The target is the Cu-Zn superoxide dismutase from Bacteria, an enzyme of the family that converts superoxide into oxygen and hydrogen peroxide; the sequence may be one domain of it: MSRIGLAGAALLIVGCAGMTAPADNTAWAELRRADGQIVGTATFTQIGSALRVLLEVQGLPPGAKGVHVHAVGTCEGPAFTSAGAHFNPDGRQHGALNHPLGPHAGDLPNITVGADGRGRLESTTELMSLGSGPSSVFDADGSAIIVHAAPDDFRTDPTGNSGARIACGVIVRK
The binder is a nanobody of 113 residues, and the starting design reads: QVQLQESGGGLVQPGGSLRLSCAASGTLANLFAMGWYRQAPGKERELVASIVSDGLTKYAESVEGRFTISRDNVKNTLYLQMNSLKPEDTAMYYCRDIELGSWGQGTQVTVSS

The predicted pose of the binder on its target:
Amino acid sequence: MSRIGLAGAALLIVGCAGMTAPADNTAWAELRRADGQIVGTATFTQIGSALRVLLEVQGLPPGAKGVHVHAVGTCEGPAFTSAGAHFNPDGRQHGALNHPLGPHAGDLPNITVGADGRGRLESTTELMSLGSGPSSVFDADGSAIIVHAAPDDFRTDPTGNSGARIACGVIVRK
Amino acid sequence: QVQLQESGGGLVQPGGSLRLSCAASGTLANLFAMGWYRQAPGKERELVASIVSDGLTKYAESVEGRFTISRDNVKNTLYLQMNSLKPEDTAMYYCRDIELGSWGQGTQVTVSS
């Protein structure tokens, strides 16, 4: 019996390749609906002063959907109100188009979910970080990433009219 | 890291048109929110127009109806079509990545007879 076969084919050796990034430079969230079904993965990669966010979802209704980092790292269903408001260390209003009062540091682009229930969002920001200090998603309360039922309008405080929270994942270090 | 390069400025008579371009490059090219700002002599830099990746826009009141912001997400290029130009539009125009805070070098627009 070979240990190579045990380590192998189905085990996603690919996952080991993803572990070459320094531990402090990456974070992760597994997103679930209120019924506990896994519907996505978010990956956070610190690149200098910028944070790259990659969100991939499946099993969600089609359409554009608001996505935000929320201020508390707790995902208690069914409404996910435990995650608190959008992550907002600078005390700003909602919305990337809400000049000069916005955005929240946690405001992200919408994710477009296709007819097959899948979607992908990649975005980069300097308003959040994995390090220390007020922009860090790893404050005392932690942070969560949430997908909303409706699109963010990028203007309307406090939520961009993005509607109910339909998926939530606690952001953790890898 | 994003590098921004503006072009398209120049001298134009009142009522004329110009089209500004801003090419974005670098390892972080998937940009969410972009904007055009301007700074007239002796004034603070002000927002002219902004656009997010899904095409929603915001305009300063002073330019609404005359200027059009647009973007090409494949080319990572931001545009500002400026019509019905007035002497008050004379300024250095800057492209900005709002989320990263990056600025371009600016392109001068001068509207005079």

Both chains are numbered sequentially from the first residue shown, so the nanobody numbers do not follow an antibody scheme. Structures and outcomes alike are computed, by a model that judges predicted interfaces, and nothing here is measured.

The site on the target combines several kinds of surface. A96, L97, L108, P109 and F154 offer mostly non-polar contacts, with H99 and P103 close by. The stretch from E122 to L127 offers backbone as well as side chains, and R52, D107, N110 and R155 add polar or charged groups. In the starting design, F32 of CDR1 lies against A96, L108, P109 and F154, while L28 touches I47 and T124. In CDR2, V52 and L56 rest on F154, S50 hydrogen-bonds to H99, and D54 hydrogen-bonds to N110. In CDR3, E99 pairs backbone to backbone with E126. This design is the first reference; each trial is compared with the reference of its moment, which changes only when a trial comes out ahead.

Trial 1 makes the substitution F32L in CDR1. It is predicted to impair binding severely, and the reference stays as it is. F32 covers A96, L108, P109 and F154 on the target, whereas the model cannot place L32 with any certainty. Leucine is non-polar too but has no aromatic ring, so the likely loss is the broad, flat face that phenylalanine lays on this patch.

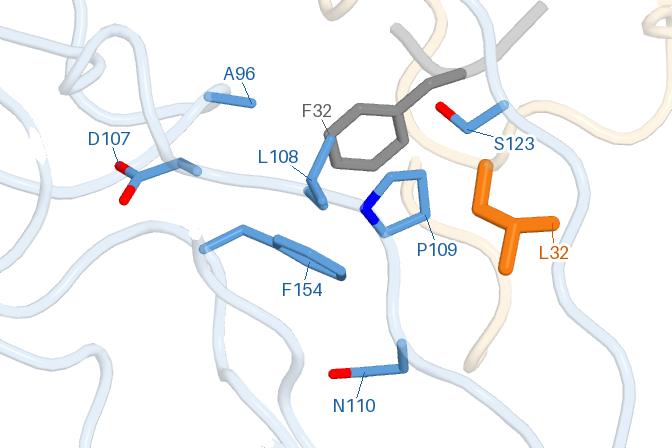
F32L in close-up, with the old side chain in gray, the new one in orange and target residues including A96, L108, P109 and F154 in blue. Dashes in these pictures mark polar contacts in a single prediction; the text counts only contacts that most of the models share.

Trial 2 returns to the same position with F32E. The variant ranks far lower than the reference, which is kept. The contacts of F32 with A96, L108, P109 and F154 have no dependable replacement, since the position of E32 is left unresolved. A plausible reason is charge: glutamate brings a negative group to a mostly non-polar part of the target.

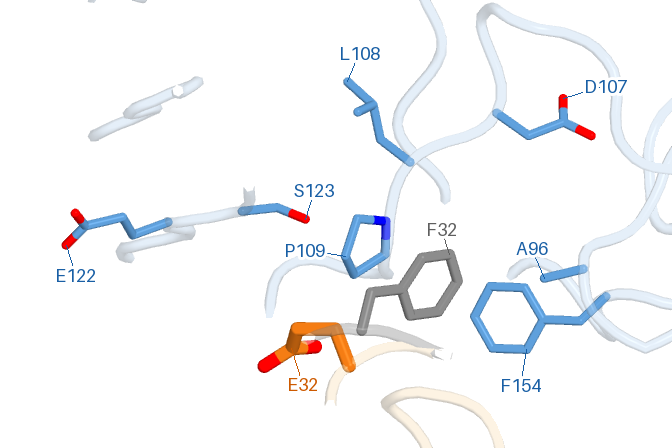
F32E laid onto the earlier design's pose, near target residues A96, L108, P109, E122 and F154.

Trial 3 moves to CDR2 with L56I. Here the modelled interaction gets much weaker, so the reference is unchanged. Yet I56 still rests on the target's F154 and also reaches L97, and the side chain of the binder's K58 gains a hydrogen bond to the backbone of L97. The one listed loss is L28's contact with T124. These contacts do not explain so large a drop; leucine and isoleucine differ only in where the side chain branches, and shape may matter here.

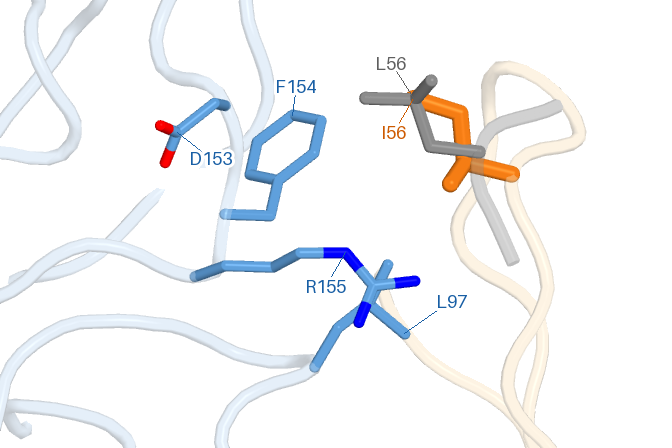
L56I in close-up, with target residues L97, D153, F154 and R155.

Trial 4 tests F32Y, which keeps the aromatic ring and adds a hydroxyl. It comes out far behind in the prediction and is not carried forward. Y32 touches the same four target residues as F32 did, A96, L108, P109 and F154, and K58 again gains a hydrogen bond to the backbone of L97. The contact list therefore shows no loss. The added hydroxyl may be poorly accommodated against this largely non-polar surface, but that is only an inference.

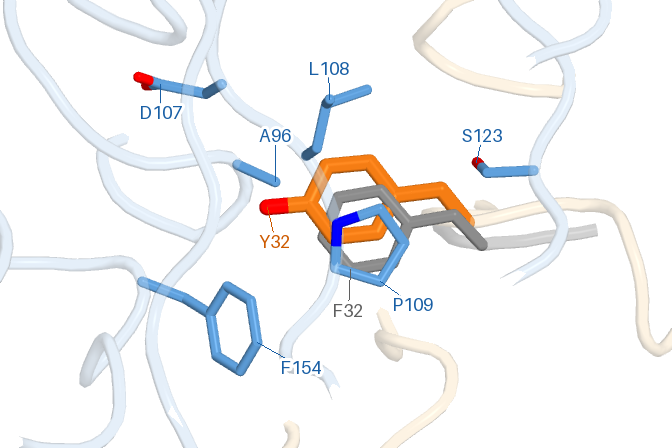
F32Y in close-up, with target residues A96, D107, L108, P109 and F154.

Trial 5 joins two CDR2 substitutions, S50R/D54N. The pair is expected to be a far weaker binder, and the reference remains. Before the change, S50 hydrogen-bonds to the target's H99, and D54 hydrogen-bonds to N110 while resting on F154. Neither R50 nor N54 is given a reliable position. Arginine is much larger than serine and positively charged, which may disturb a spot that suits a small side chain, but the trial cannot show how much each substitution contributes.

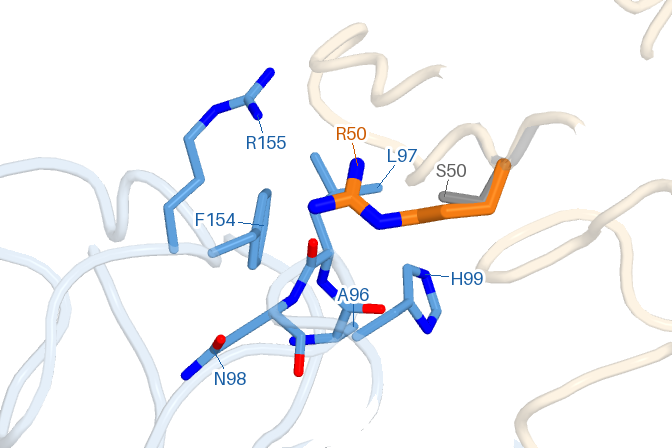
S50R laid onto the earlier design's pose, near target residues A96, L97, H99, F154 and R155.

Trial 6 joins N30M in CDR1 with K58Y in CDR2. N30M/K58Y is predicted to improve binding, by a plain margin, and becomes the new reference. N30 makes only marginal contact with E122, S123 and T124, while M30 settles against P109. K58 lies on L97, and Y58 lies on H99 instead. Both new side chains are less polar and can offer more non-polar surface than asparagine or the charged end of lysine, which may be the benefit. The gain belongs to the pair, as neither is tested alone here.

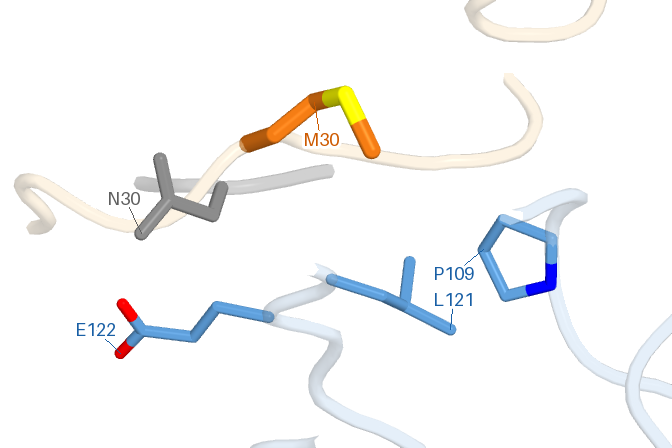
N30M in close-up, with target residues P109, L121 and E122.

Trial 7 makes the substitution G101M in CDR3. It comes out plainly ahead in the prediction and is carried forward. G101 has no lasting contact with the target; M101 lies against E126, and its backbone hydrogen-bonds to that residue. In CDR1, L28 gains contacts with I47 and R52 and a backbone hydrogen bond to T124, while E99 loses a hydrogen bond to T125. Glycine has no side chain to offer, so simply having one here may help.

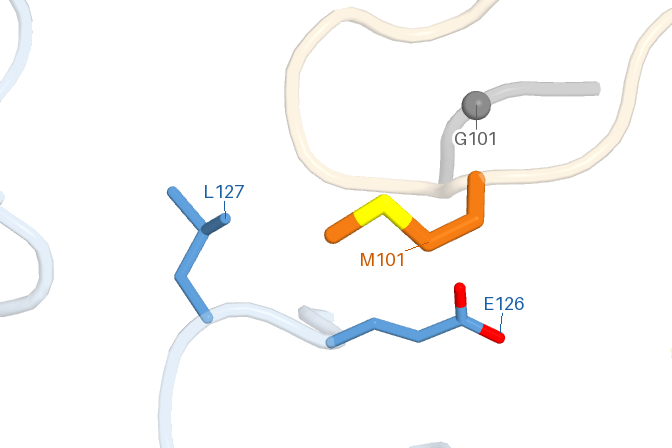
G101M in close-up, with target residues E126 and L127.

Trial 8 tries I98P, also in CDR3. The modelled interaction weakens greatly, and the reference stands. I98 rests on the target's A96, H99 and P103, but P98 holds no lasting contact. Losses spread to neighbouring parts of the interface: L28's backbone hydrogen bond to T124, M30's contact with S123 and M101's contact with E126 all go. Proline restricts the backbone and lacks isoleucine's longer non-polar side chain, and either could be responsible.

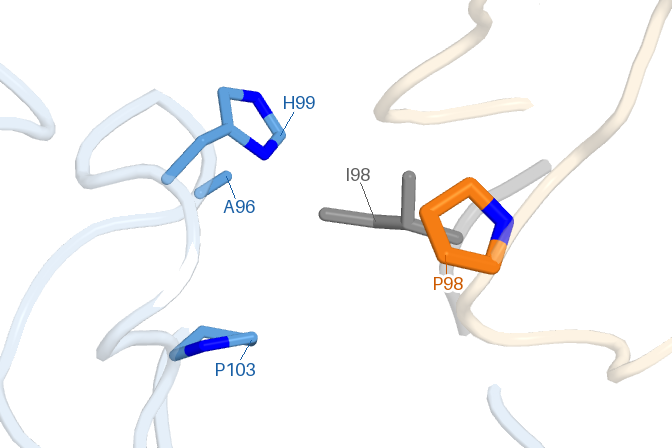
I98P in close-up, with target residues A96, H99 and P103.

Trial 9 replaces the methionine at 101 with leucine, M101L. This variant ranks plainly lower, so M101 is retained. L101 keeps both the contact with E126 and the backbone hydrogen bond to it. The listed losses lie elsewhere, in M30's contact with R52 and I98's contact with P103. Nothing at position 101 itself accounts for the result, and the distant losses are at most a partial explanation.

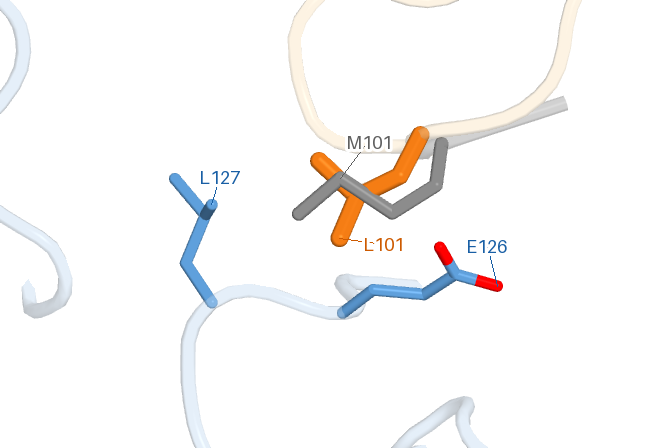
M101L in close-up, with target residues E126 and L127.

Trial 10 goes back to CDR1 with M30S. It is predicted to bind less well, by a plain margin, and the reference is kept. In the current reference M30 lies against R52, E122 and S123 and pairs backbone to backbone with T124. S30 makes only slight contact with E122, S123 and T124, and L28's backbone hydrogen bond to T124 disappears as well. Serine is small and polar, so it probably cannot cover the surface that methionine does.

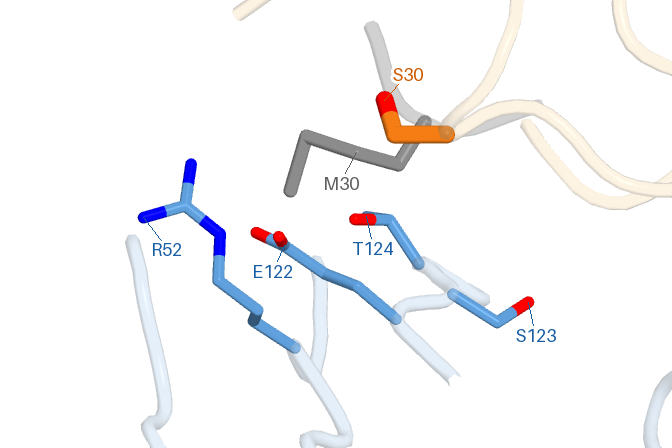
M30S in close-up, with target residues R52, E122, S123 and T124.

Trial 11 makes the substitution M101N. The prediction is practically level with the reference, which stays in place. N101 has only slight contact with E126, and the backbone hydrogen bond is no longer listed. E99 regains a hydrogen bond to T125, while L28 and M30 lose their contacts with R52 and M30 loses its backbone pairing with T124. So many losses with no clear penalty are not explained by the contacts, and they warn against reading any one of them as decisive.

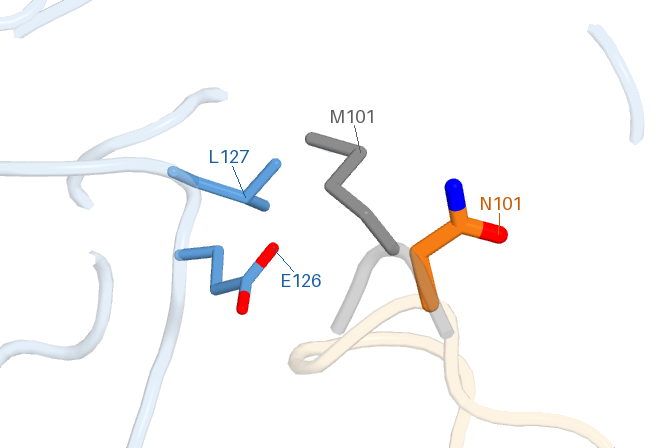
M101N in close-up, with target residues E126 and L127.

Trial 12 joins D54I in CDR2 with M101Y in CDR3. D54I/M101Y is expected to be a much weaker binder and is not carried forward. I54 still rests on the target's F154 but gives up the hydrogen bond to N110. Y101 keeps M101's contacts with E126 and adds L127, while L28 loses its contacts with I47 and R52 and its backbone hydrogen bond to T124. Replacing a charged side chain with a non-polar one removes a polar partner for N110, a likely contributor, though the two substitutions cannot be separated.

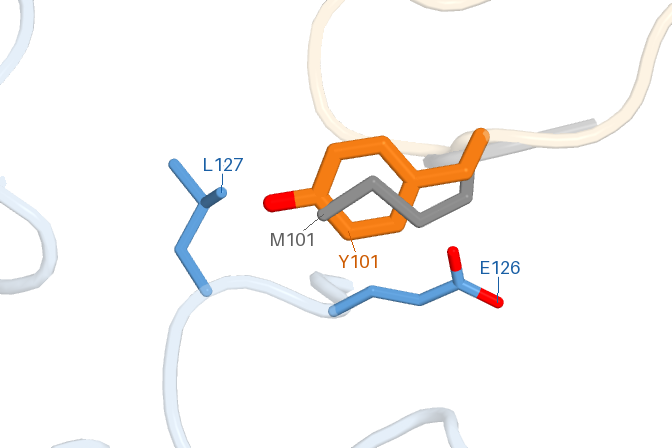
M101Y in close-up, with target residues E126 and L127.

Trial 13 restores the original asparagine at position 30, M30N, within the current reference. Binding is predicted to be plainly impaired, and M30 stays. N30 retains contact with E122 and the backbone pairing with T124, but no longer rests on R52 or S123. L28 also loses its contacts with I47 and R52 and its backbone hydrogen bond to T124. Asparagine is shorter and more polar than methionine, which fits the reduced contact.

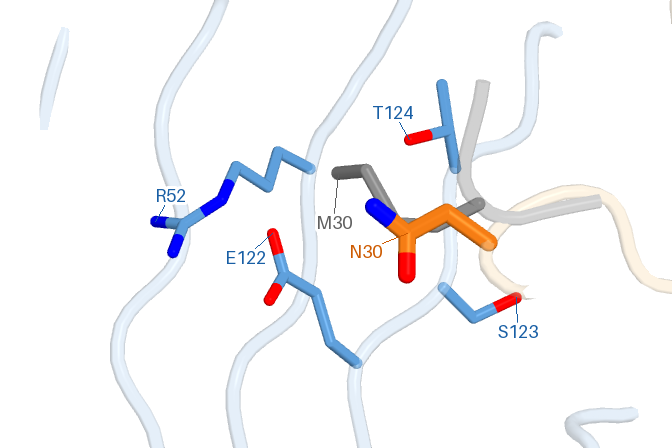
M30N in close-up, with target residues R52, E122, S123 and T124.

Trial 14 makes the substitution E99Y in CDR3. The modelled interaction gets plainly stronger, and Y99 enters the reference. E99 touches T125 and L127 and pairs backbone to backbone with E126. Y99 keeps all of this, spreads onto A96, P103 and D107, and hydrogen-bonds through its side chain to the backbone of D107. Only L28's contact with R52 is lost. A large aromatic ring that also carries a hydroxyl seems to suit this mixed surface better than a negative charge.

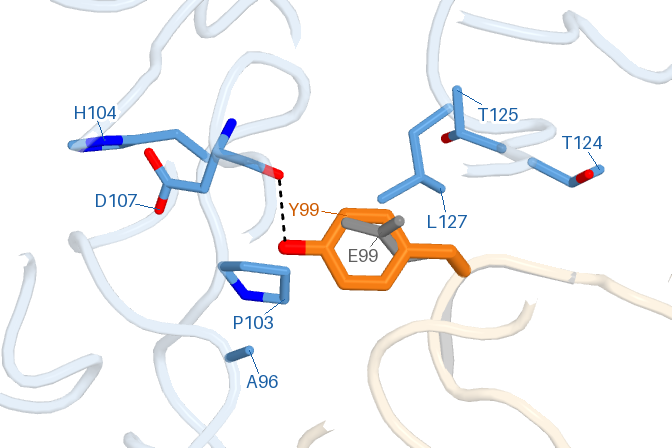
E99Y in close-up, with target residues A96, P103, D107, T125 and L127.

Trial 15 exchanges one aromatic residue for another at the same position, Y99W. It falls far behind in the prediction, and the reference keeps Y99. W99 touches everything Y99 did and adds L108, and the backbone pairing with E126 persists. What goes is the side-chain hydrogen bond to the backbone of D107, along with L28's contact with I47 and backbone hydrogen bond to T124, and I98's contact with H99. Tryptophan is bulkier and lacks tyrosine's hydroxyl, so added contact may not make up for the lost polar partner.

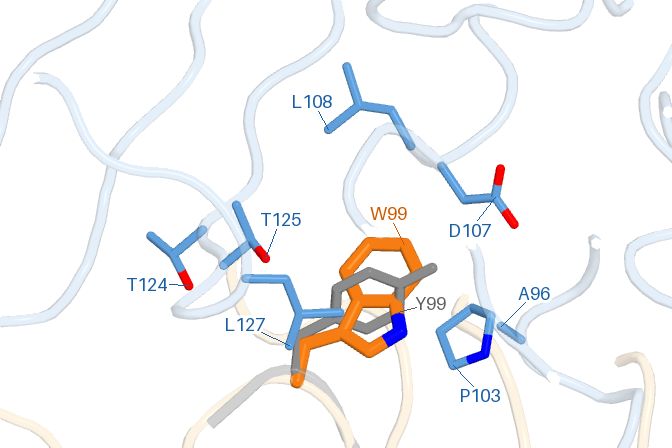
Y99W in close-up, with target residues A96, P103, D107, L108, T125 and L127.

The best design overall is therefore the one from trial 14, which carries N30M/K58Y/E99Y/G101M and is predicted to bind far better than the starting design: QVQLQESGGGLVQPGGSLRLSCAASGTLAMLFAMGWYRQAPGKERELVASIVSDGLTYYAESVEGRFTISRDNVKNTLYLQMNSLKPEDTAMYYCRDIYLMSWGQGTQVTVSS

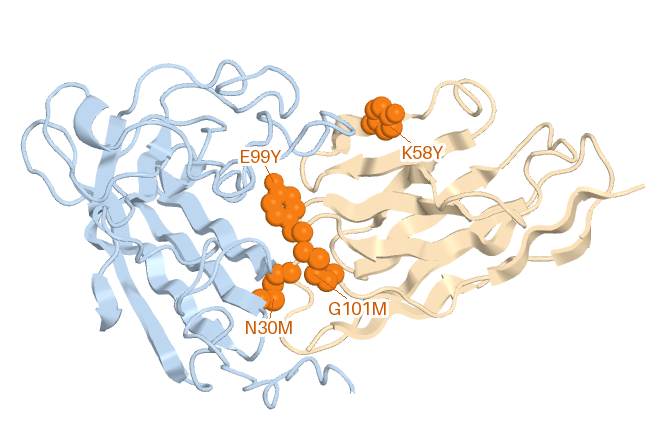
The whole final complex, with the target in pale blue, the binder in pale orange and the side chains that differ from the start as orange spheres.

Taken together, the predictions favor a binder that meets this target with a non-polar core and a few well-placed polar contacts. Position 32 carries the core and calls for phenylalanine: leucine, glutamate and tyrosine all fall far behind, so both the ring and its freedom from polar groups appear to matter. Leucine is favored at 56, even over isoleucine, and isoleucine at 98, where proline is to be avoided.

Position 99 wants an aromatic side chain that can also hydrogen-bond near D107; tyrosine is preferred to glutamate, and tryptophan is a poor substitute. At position 30, a long non-polar side chain such as methionine is favored over serine or asparagine. Tyrosine at 58 is carried only as part of a successful pair, so its own value is open.

At position 101, methionine is favored over glycine and leucine, but asparagine does about as well, so no simple rule about size or polarity holds. Keeping S50 and D54, with their hydrogen bonds to H99 and N110, is the cautious choice: variants that change them fare badly, but always alongside another substitution. Finally, more contact is not a reliable guide by itself, since several variants keep or extend their contacts and are still predicted to bind much less well.